User: The target is the Fe-S metabolism associated protein SufE, from Verrucomicrobiota.

Target sequence: MSLAEKQSTLVEEIMLIPDAYERLGHIVELGKNADGLSEDLRIDTFKIEGCMSQLWVVPEFKDGLCYFRSESDSAIVKGIASLLCTFYSEAKPEEILANDASFLGEVGITQHLSPNRRNGLSRIVESVQRFAESCLAGS

Starting minibinder: SERDRRLVRAVLDYLRRTLSDERFDRAFVEIYRAGRALAAAGGSDPRPRRRFLRTLRRNVREAERLARQ

Predicted starting complex, target first:
Amino acid sequence: MSLAEKQSTLVEEIMLIPDAYERLGHIVELGKNADGLSEDLRIDTFKIEGCMSQLWVVPEFKDGLCYFRSESDSAIVKGIASLLCTFYSEAKPEEILANDASFLGEVGITQHLSPNRRNGLSRIVESVQRFAESCLAGS
Amino acid sequence: SERDRRLVRAVLDYLRRTLSDERFDRAFVEIYRAGRALAAAGGSDPRPRRRFLRTLRRNVREAERLARQ
């Protein structure tokens, strides 16, 4: 499934929920069930700086596709990071660089976040896109 | 109900302006789950609504206490 098709499906699912706080709650619950990171992967190499919460994103490039996993000590951050990791996983680097996940604003997730949480979201996307860029340079 | 959704929205808006990010995260999850439990109830049992309202009041009181510091 292309990244554009994943976005359309995800937006449709989220927008079935009419209330923006309930949309955020749904995402938090999805993150609760997501696979986390083992302790040995929670190292500075994968840590996203500039967030008040602890947040790690572990990238992998395999068979021409990128994969991402995350962990956080915040339920809201973990939910959003897990959503983004699922969204960007199994995608080509070119697709990732073309999509900054602005759809999160369209579905109303970002409007109820504090400035610090919005900055953290931007840093996740930056980290993912930087990894995708390195995959192209290394080929 | 729609009335309960408006109450939750007002409470969460207040808590987000008042609490630190870490405290808001915990309050948000607690309130969201209480609302889910209330929505799942059959409607004749008053206990889910009492727990829901108690959850809202507890979080508002905590936020008011911290705001005075």
């Amino acid at each position: 499934m292309s990244l554009a098709e994943k976005q359309s499906t995800l937006v449709e699912e989220i927008m079935l929920i009419p209330d923006a706080y309930e949309r955020l709650g749904h995402i938090v619950e999805l993150g609760k069930n997501a696979d986390g990171l083992s302790e040995d992967l929670r190292i500075d190499t994968f840590k996203i700086e500039g967030c008040m919460s602890q947040l790690w994103v572990v990238p992998e490039f395999k068979d021409g596709l990128c994969y991402f996993r995350s962990e956080s000590d915040s339920a809201i951050v973990k939910g959003i990071a897990s959503l983004l990791c699922t969204f960007y996983s199994e995608a080509k680097p070119e697709e990732i660089l073309a999509n900054d996940a602005s759809f999160l604003g369209e579905v109303g997730i970002t409007q109820h976040l504090s400035p610090n949480r919005r900055n953290g979201l931007s840093r996740i996307v930056e980290s993912v896109q930087r990894f995708a860029e390195s995959c192209l340079a290394g080929s | 109900s729609e009335r309960d959704r408006r109450l939750v929205r007002a409470v969460l808006d207040y808590l987000r302006r008042t609490l630190s990010d870490e405290r808001f995260d915990r309050a948000f999850v607690e309130i969201y789950r209480a609302g889910r439990a209330l929505a799942a109830a059959g409607g004749s049992d008053p206990r889910p609504r009492r727990r829901f309202l108690r959850t809202l009041r507890r979080n508002v009181r905590e936020a008011e206490r911290l705001a005075r510091q």

Advisor: Every structure and every shift in binding here is a prediction, not a measurement.

User: What happens to binding if we go with D13Q, D21S, V29L and Y32Q?

Advisor: Predicted binding gets much weaker. Originally, binder D13 hydrogen-bonds to target Y21, binder D21 engages target S114 and R117, binder V29 grazes target V28 and A75, and binder Y32 rests on target G25 and E29. The variant has no reliable placement, so no single substitution can be blamed.

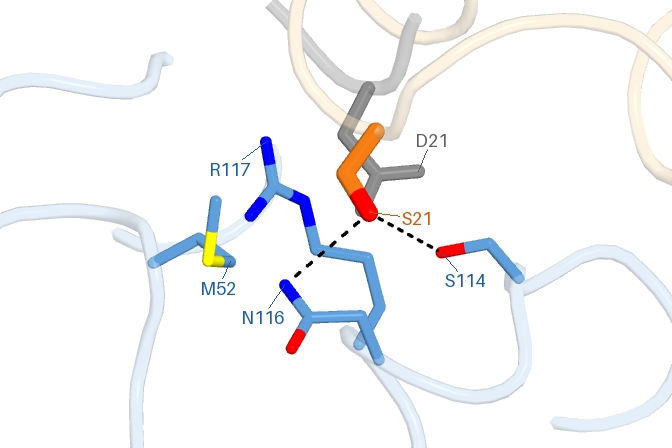
D21S near target S114, N116 and R117, with the old side chain gray, the new one orange and target residues blue. Here and below, any dashes link polar atoms that lie close in one sampled model; some don't hold up in repeat predictions, and the text doesn't count them.

User: Is the D25E variant predicted to bind more strongly?

Advisor: No, it appears comparable, so the start remains the running best. Either acid hydrogen-bonds to target S74, touches target I76 and forms a salt bridge with target R117. The longer glutamate also reaches the backbone of target A75, but binder F28 loses target I76, perhaps offsetting that gain.

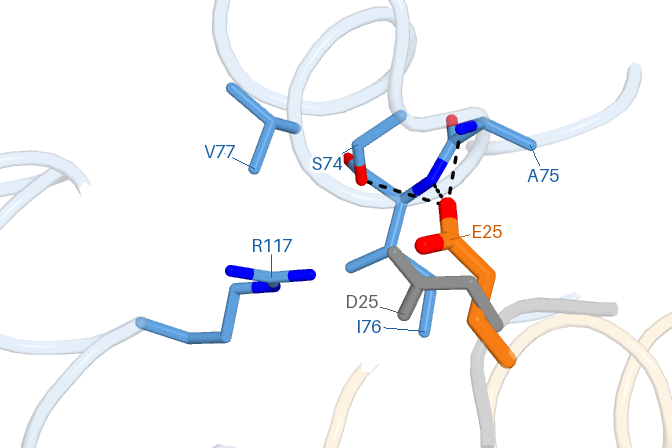
D25E beside target S74, A75, I76 and R117.

User: What would you expect R5K, D13W, D25A and R36H to do to binding?

Advisor: Probably weaken it. The binder docks differently, with its W13 against target I17, E22, G25, H26 and E29. Binder positions 5 and 25 lose their salt bridges to target E22 and R117, and binder H36 makes no lasting contact. The tryptophan's broad surface apparently cannot compensate.

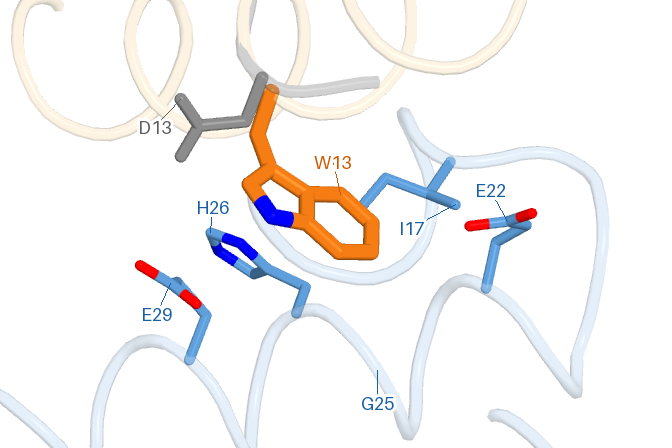
D13W among target I17, E22, G25, H26 and E29, with the old binder laid onto the new pose.

User: Is R16L an upgrade?

Advisor: Yes, a predicted upgrade, and this design becomes the running best. On the binder's first helix, R16 lies against target H112, whereas L16 also covers target L113 and S114. A compact hydrophobic side chain probably fits this loop better than a long, charged one.

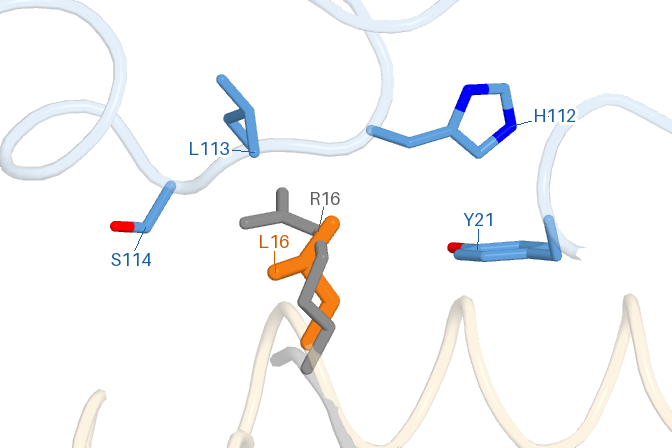
R16L beside target H112, L113 and S114.

User: Does D21E undermine what the running best already does well?

Advisor: Yes, it is predicted to undermine it. Binder E21 keeps the aspartate's hydrogen bond to target S114 and its packing, adding contact with target N116 and a salt bridge to target R117. These contacts don't explain the decline.

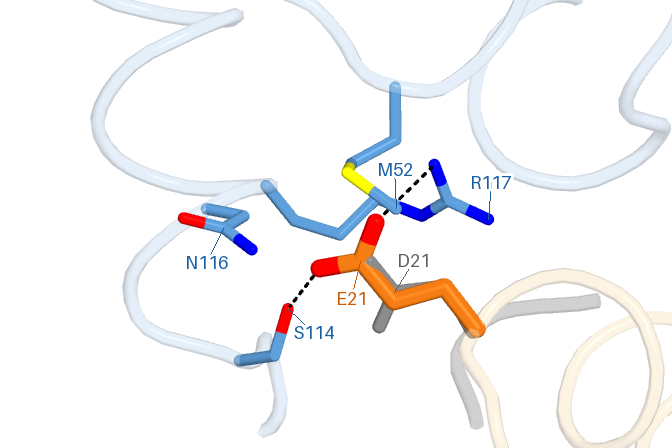
D21E beside target S114, N116 and R117.

User: With L16 in place, is D25E predicted to strengthen or weaken binding?

Advisor: Neither; predicted binding stays about the same, so D25 stays. Glutamate adds hydrogen bonds to the backbone of target A75 and I76, while binder F28 again parts from target I76, which may make it an even trade.

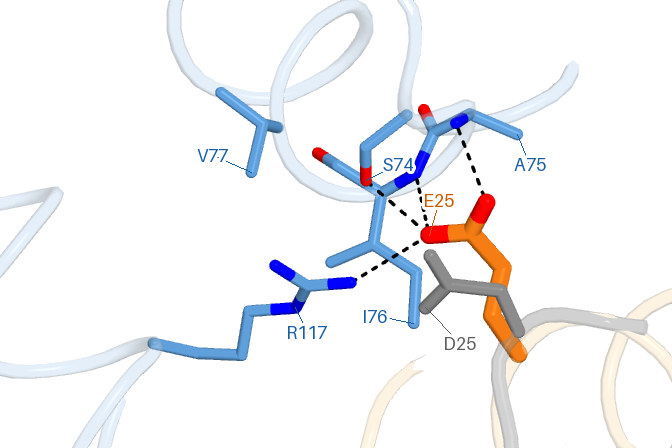
D25E near target S74, A75, I76 and R117.

User: What happens to binding with F24H and Y32F?

Advisor: It is predicted to fall sharply, and no dependable complex emerges. Histidine puts polarity where binder F24 meets the hydrophobic target I76, and phenylalanine removes the hydroxyl from binder Y32, beside target G25 and E29. Either or both could be responsible.

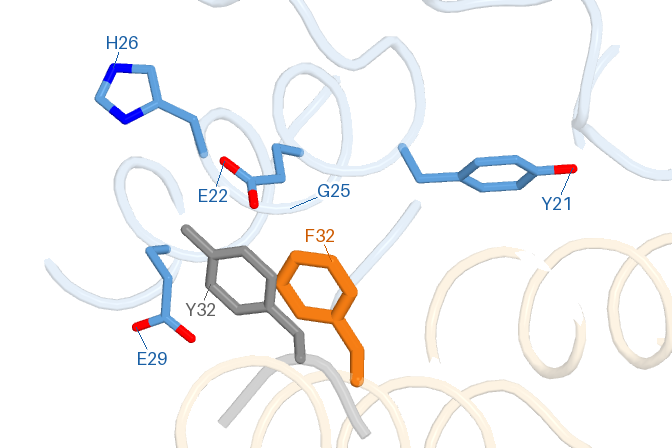
Y32F near target G25 and E29.

User: Is the Y32L variant predicted to bind more strongly?

Advisor: No, it appears to bind far more weakly. Binder Y32 lies over target G25 and E29, while leucine only skims target Y21 and G25. Glycine leaves an open patch on the target helix that a broad ring probably covers better. A new salt bridge from binder R36 to target E29 doesn't rescue the design.

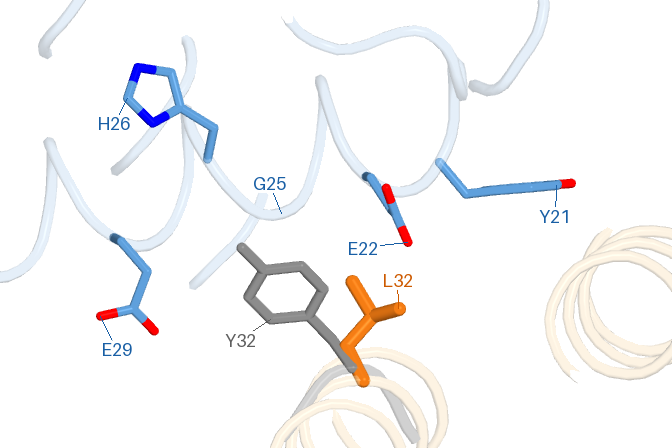
Y32L near target Y21, G25 and E29.

User: What would you expect from D13N, L16F, D21E and F28L?

Advisor: Probably much weaker binding, with no trustworthy docking. Binder F28 normally nestles among target Y21, L24, G25 and I76, a space leucine may underfill. However, the substitutions also alter the partners of target Y21 and the target's H112 loop, and D21E is unfavorable alone, so the cause is unresolved.

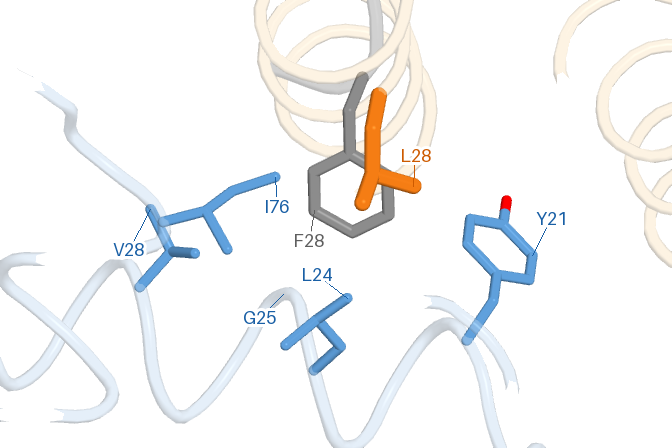
F28L among target Y21, L24, G25 and I76.

User: Is D25R with R36A an upgrade?

Advisor: No, a large predicted downgrade, and the binder's position becomes uncertain. Binder D25 pairs with target R117, so arginine there would bring positive charges together. That is a plausible cause, since binder R36 only brushes target E29, but neither substitution is tested alone.

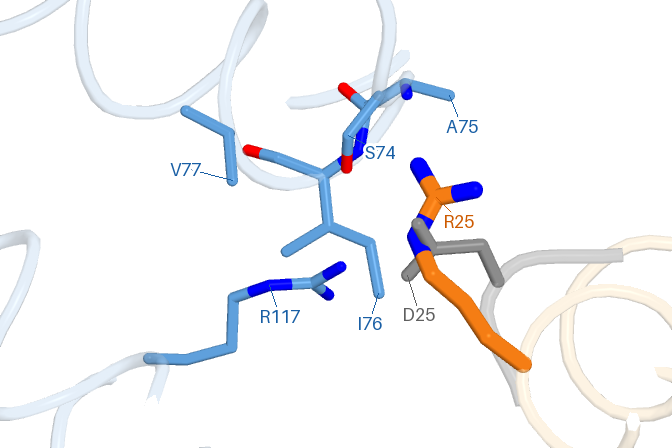
D25R near target S74, I76 and R117, with the variant laid onto the earlier design's pose.

User: Do L12I, D13L, D21Q and F28T undermine the running best?

Advisor: Yes, severely in the prediction, which finds no convincing arrangement. Binder L12, D13 and F28 all meet target Y21, and binder D21 hydrogen-bonds to target S114. Disturbing so much around one tyrosine may be costly, and beta-branched isoleucine and threonine generally suit helices less well.

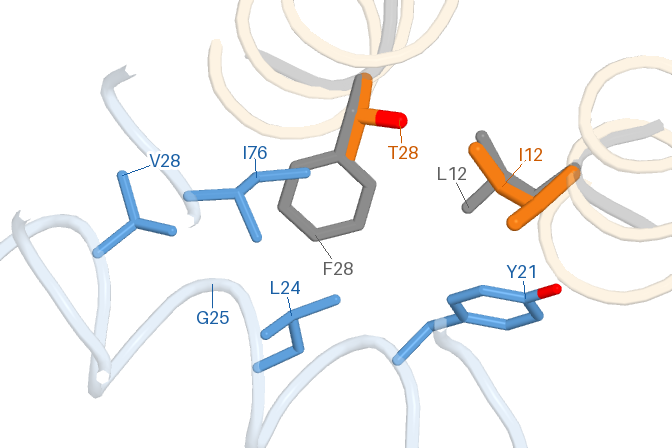
F28T and L12I near target Y21, L24 and I76, with the variant laid onto the earlier design's pose.

User: Is A39R predicted to strengthen or weaken binding?

Advisor: Neither; predicted binding is roughly unchanged, and the running best still carries only R16L. Binder A39 has no stable partner, whereas arginine reaches target E22. Surface salt bridges often add little because water competes for both charges, which may apply here.

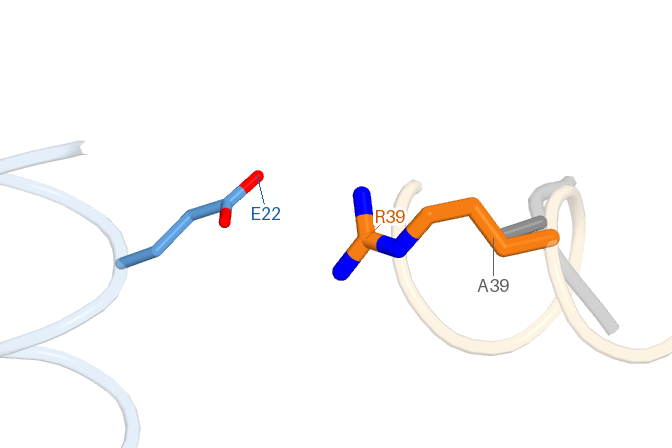
A39R beside target E22.

User: What happens if we go with A10E, D25E, A39R and F52L?

Advisor: Predicted binding improves, and all four enter the running best. Binder E25 adds hydrogen bonds to the backbone of target A75 and I76, and binder R39 packs and pairs with target E22, though binder F28 loses target I76. Binder positions 10 and 52 have no persistent target contact before or after. D25E and A39R are each neutral alone, so the gain may come from their combination or indirectly from the others.

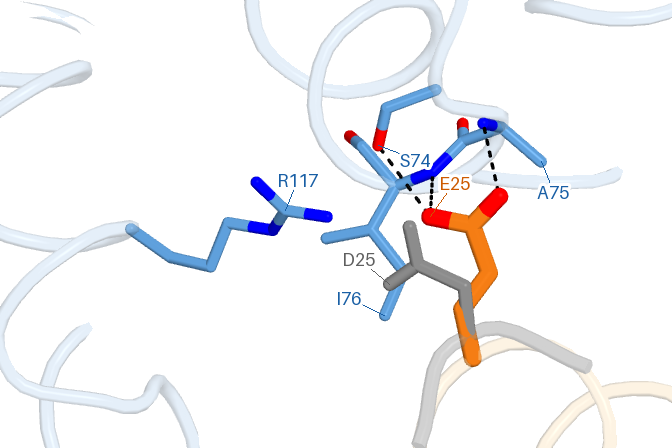
D25E with target S74, A75, I76 and R117.

User: Is the E25F variant predicted to bind more strongly?

Advisor: No, it appears to bind far more weakly, without a credible bound position. Phenylalanine cannot reproduce the glutamate's hydrogen bonds to target S74, A75 and I76, or its salt bridge to target R117. This site seems to need an acid.

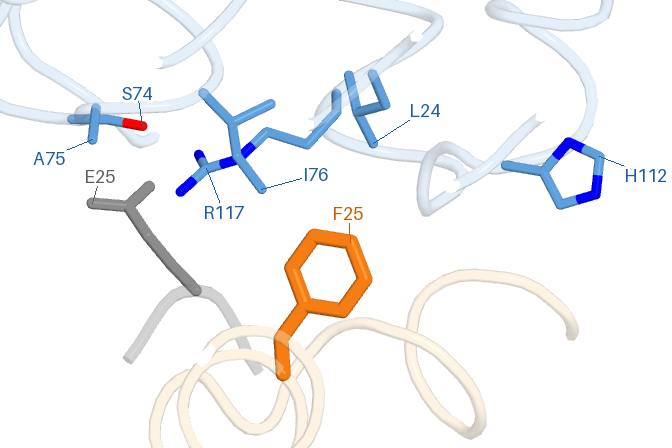
E25F near target S74, A75, I76 and R117, with the variant laid onto the earlier design's pose.

User: What would you expect V29L and R33Y to do to binding?

Advisor: Probably strengthen it, so both join the running best. Binder R33 pairs with target E29 but sits near the positive target K32. Tyrosine hydrogen-bonds to both and leans on target E29, plausibly relieving repulsion. Binder L29 only grazes target V28 and A75, though its share cannot be separated out.

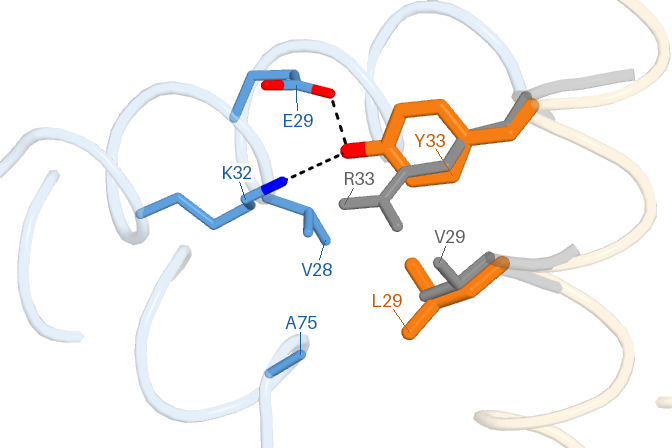
R33Y and V29L near target V28, E29, K32 and A75.

User: Is F24A with R39N an upgrade?

Advisor: No, a steep predicted downgrade. Binder A24 cannot reach target I76, and binder N39 loses the salt bridge to target E22. Binder L16 also leaves the target's H112 loop for target Y21, suggesting a wider rearrangement that either substitution could drive.

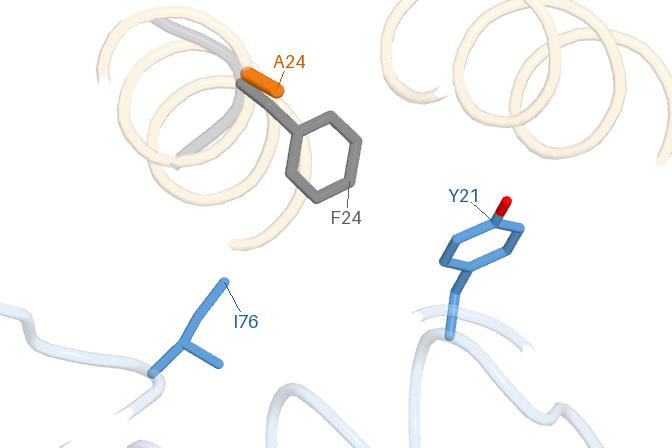
F24A near target Y21 and I76.

User: Which design is best overall?

Advisor: The one carrying A10E, R16L, D25E, V29L, R33Y, A39R and F52L. It is predicted to bind far better than the start, with a confidently modelled interface.

Its sequence: SERDRRLVREVLDYLLRTLSDERFERAFLEIYYAGRALRAAGGSDPRPRRRLLRTLRRNVREAERLARQ

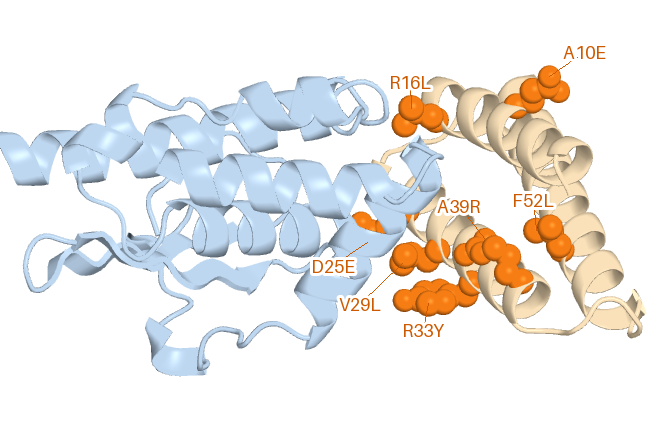
The whole final complex, with the target pale blue, the binder pale orange and side chains that differ from the start as orange spheres.

User: What does this target want from a binder?

Advisor: The predictions favor hydrophobic packing flanked by well-placed polar groups. On the binder's first helix, that means leucine at 16 against target H112, L113 and S114, with L12 and D13 holding target Y21. On the second, it means aspartate at 21 for target S114, either acid at 25 for target S74 and R117, and tyrosine at 32 over target G25.

Evidence from combined substitutions also supports binder F24 against target I76, binder F28 against target Y21, L24 and G25, and binder Y33 beside target E29 and K32. Binder R39 pairs with target E22 but brings no predicted gain alone.

The predictions argue against lengthening binder D21, giving up the acid at 25 or replacing Y32 with leucine, and, less directly, against shrinking F24 or F28.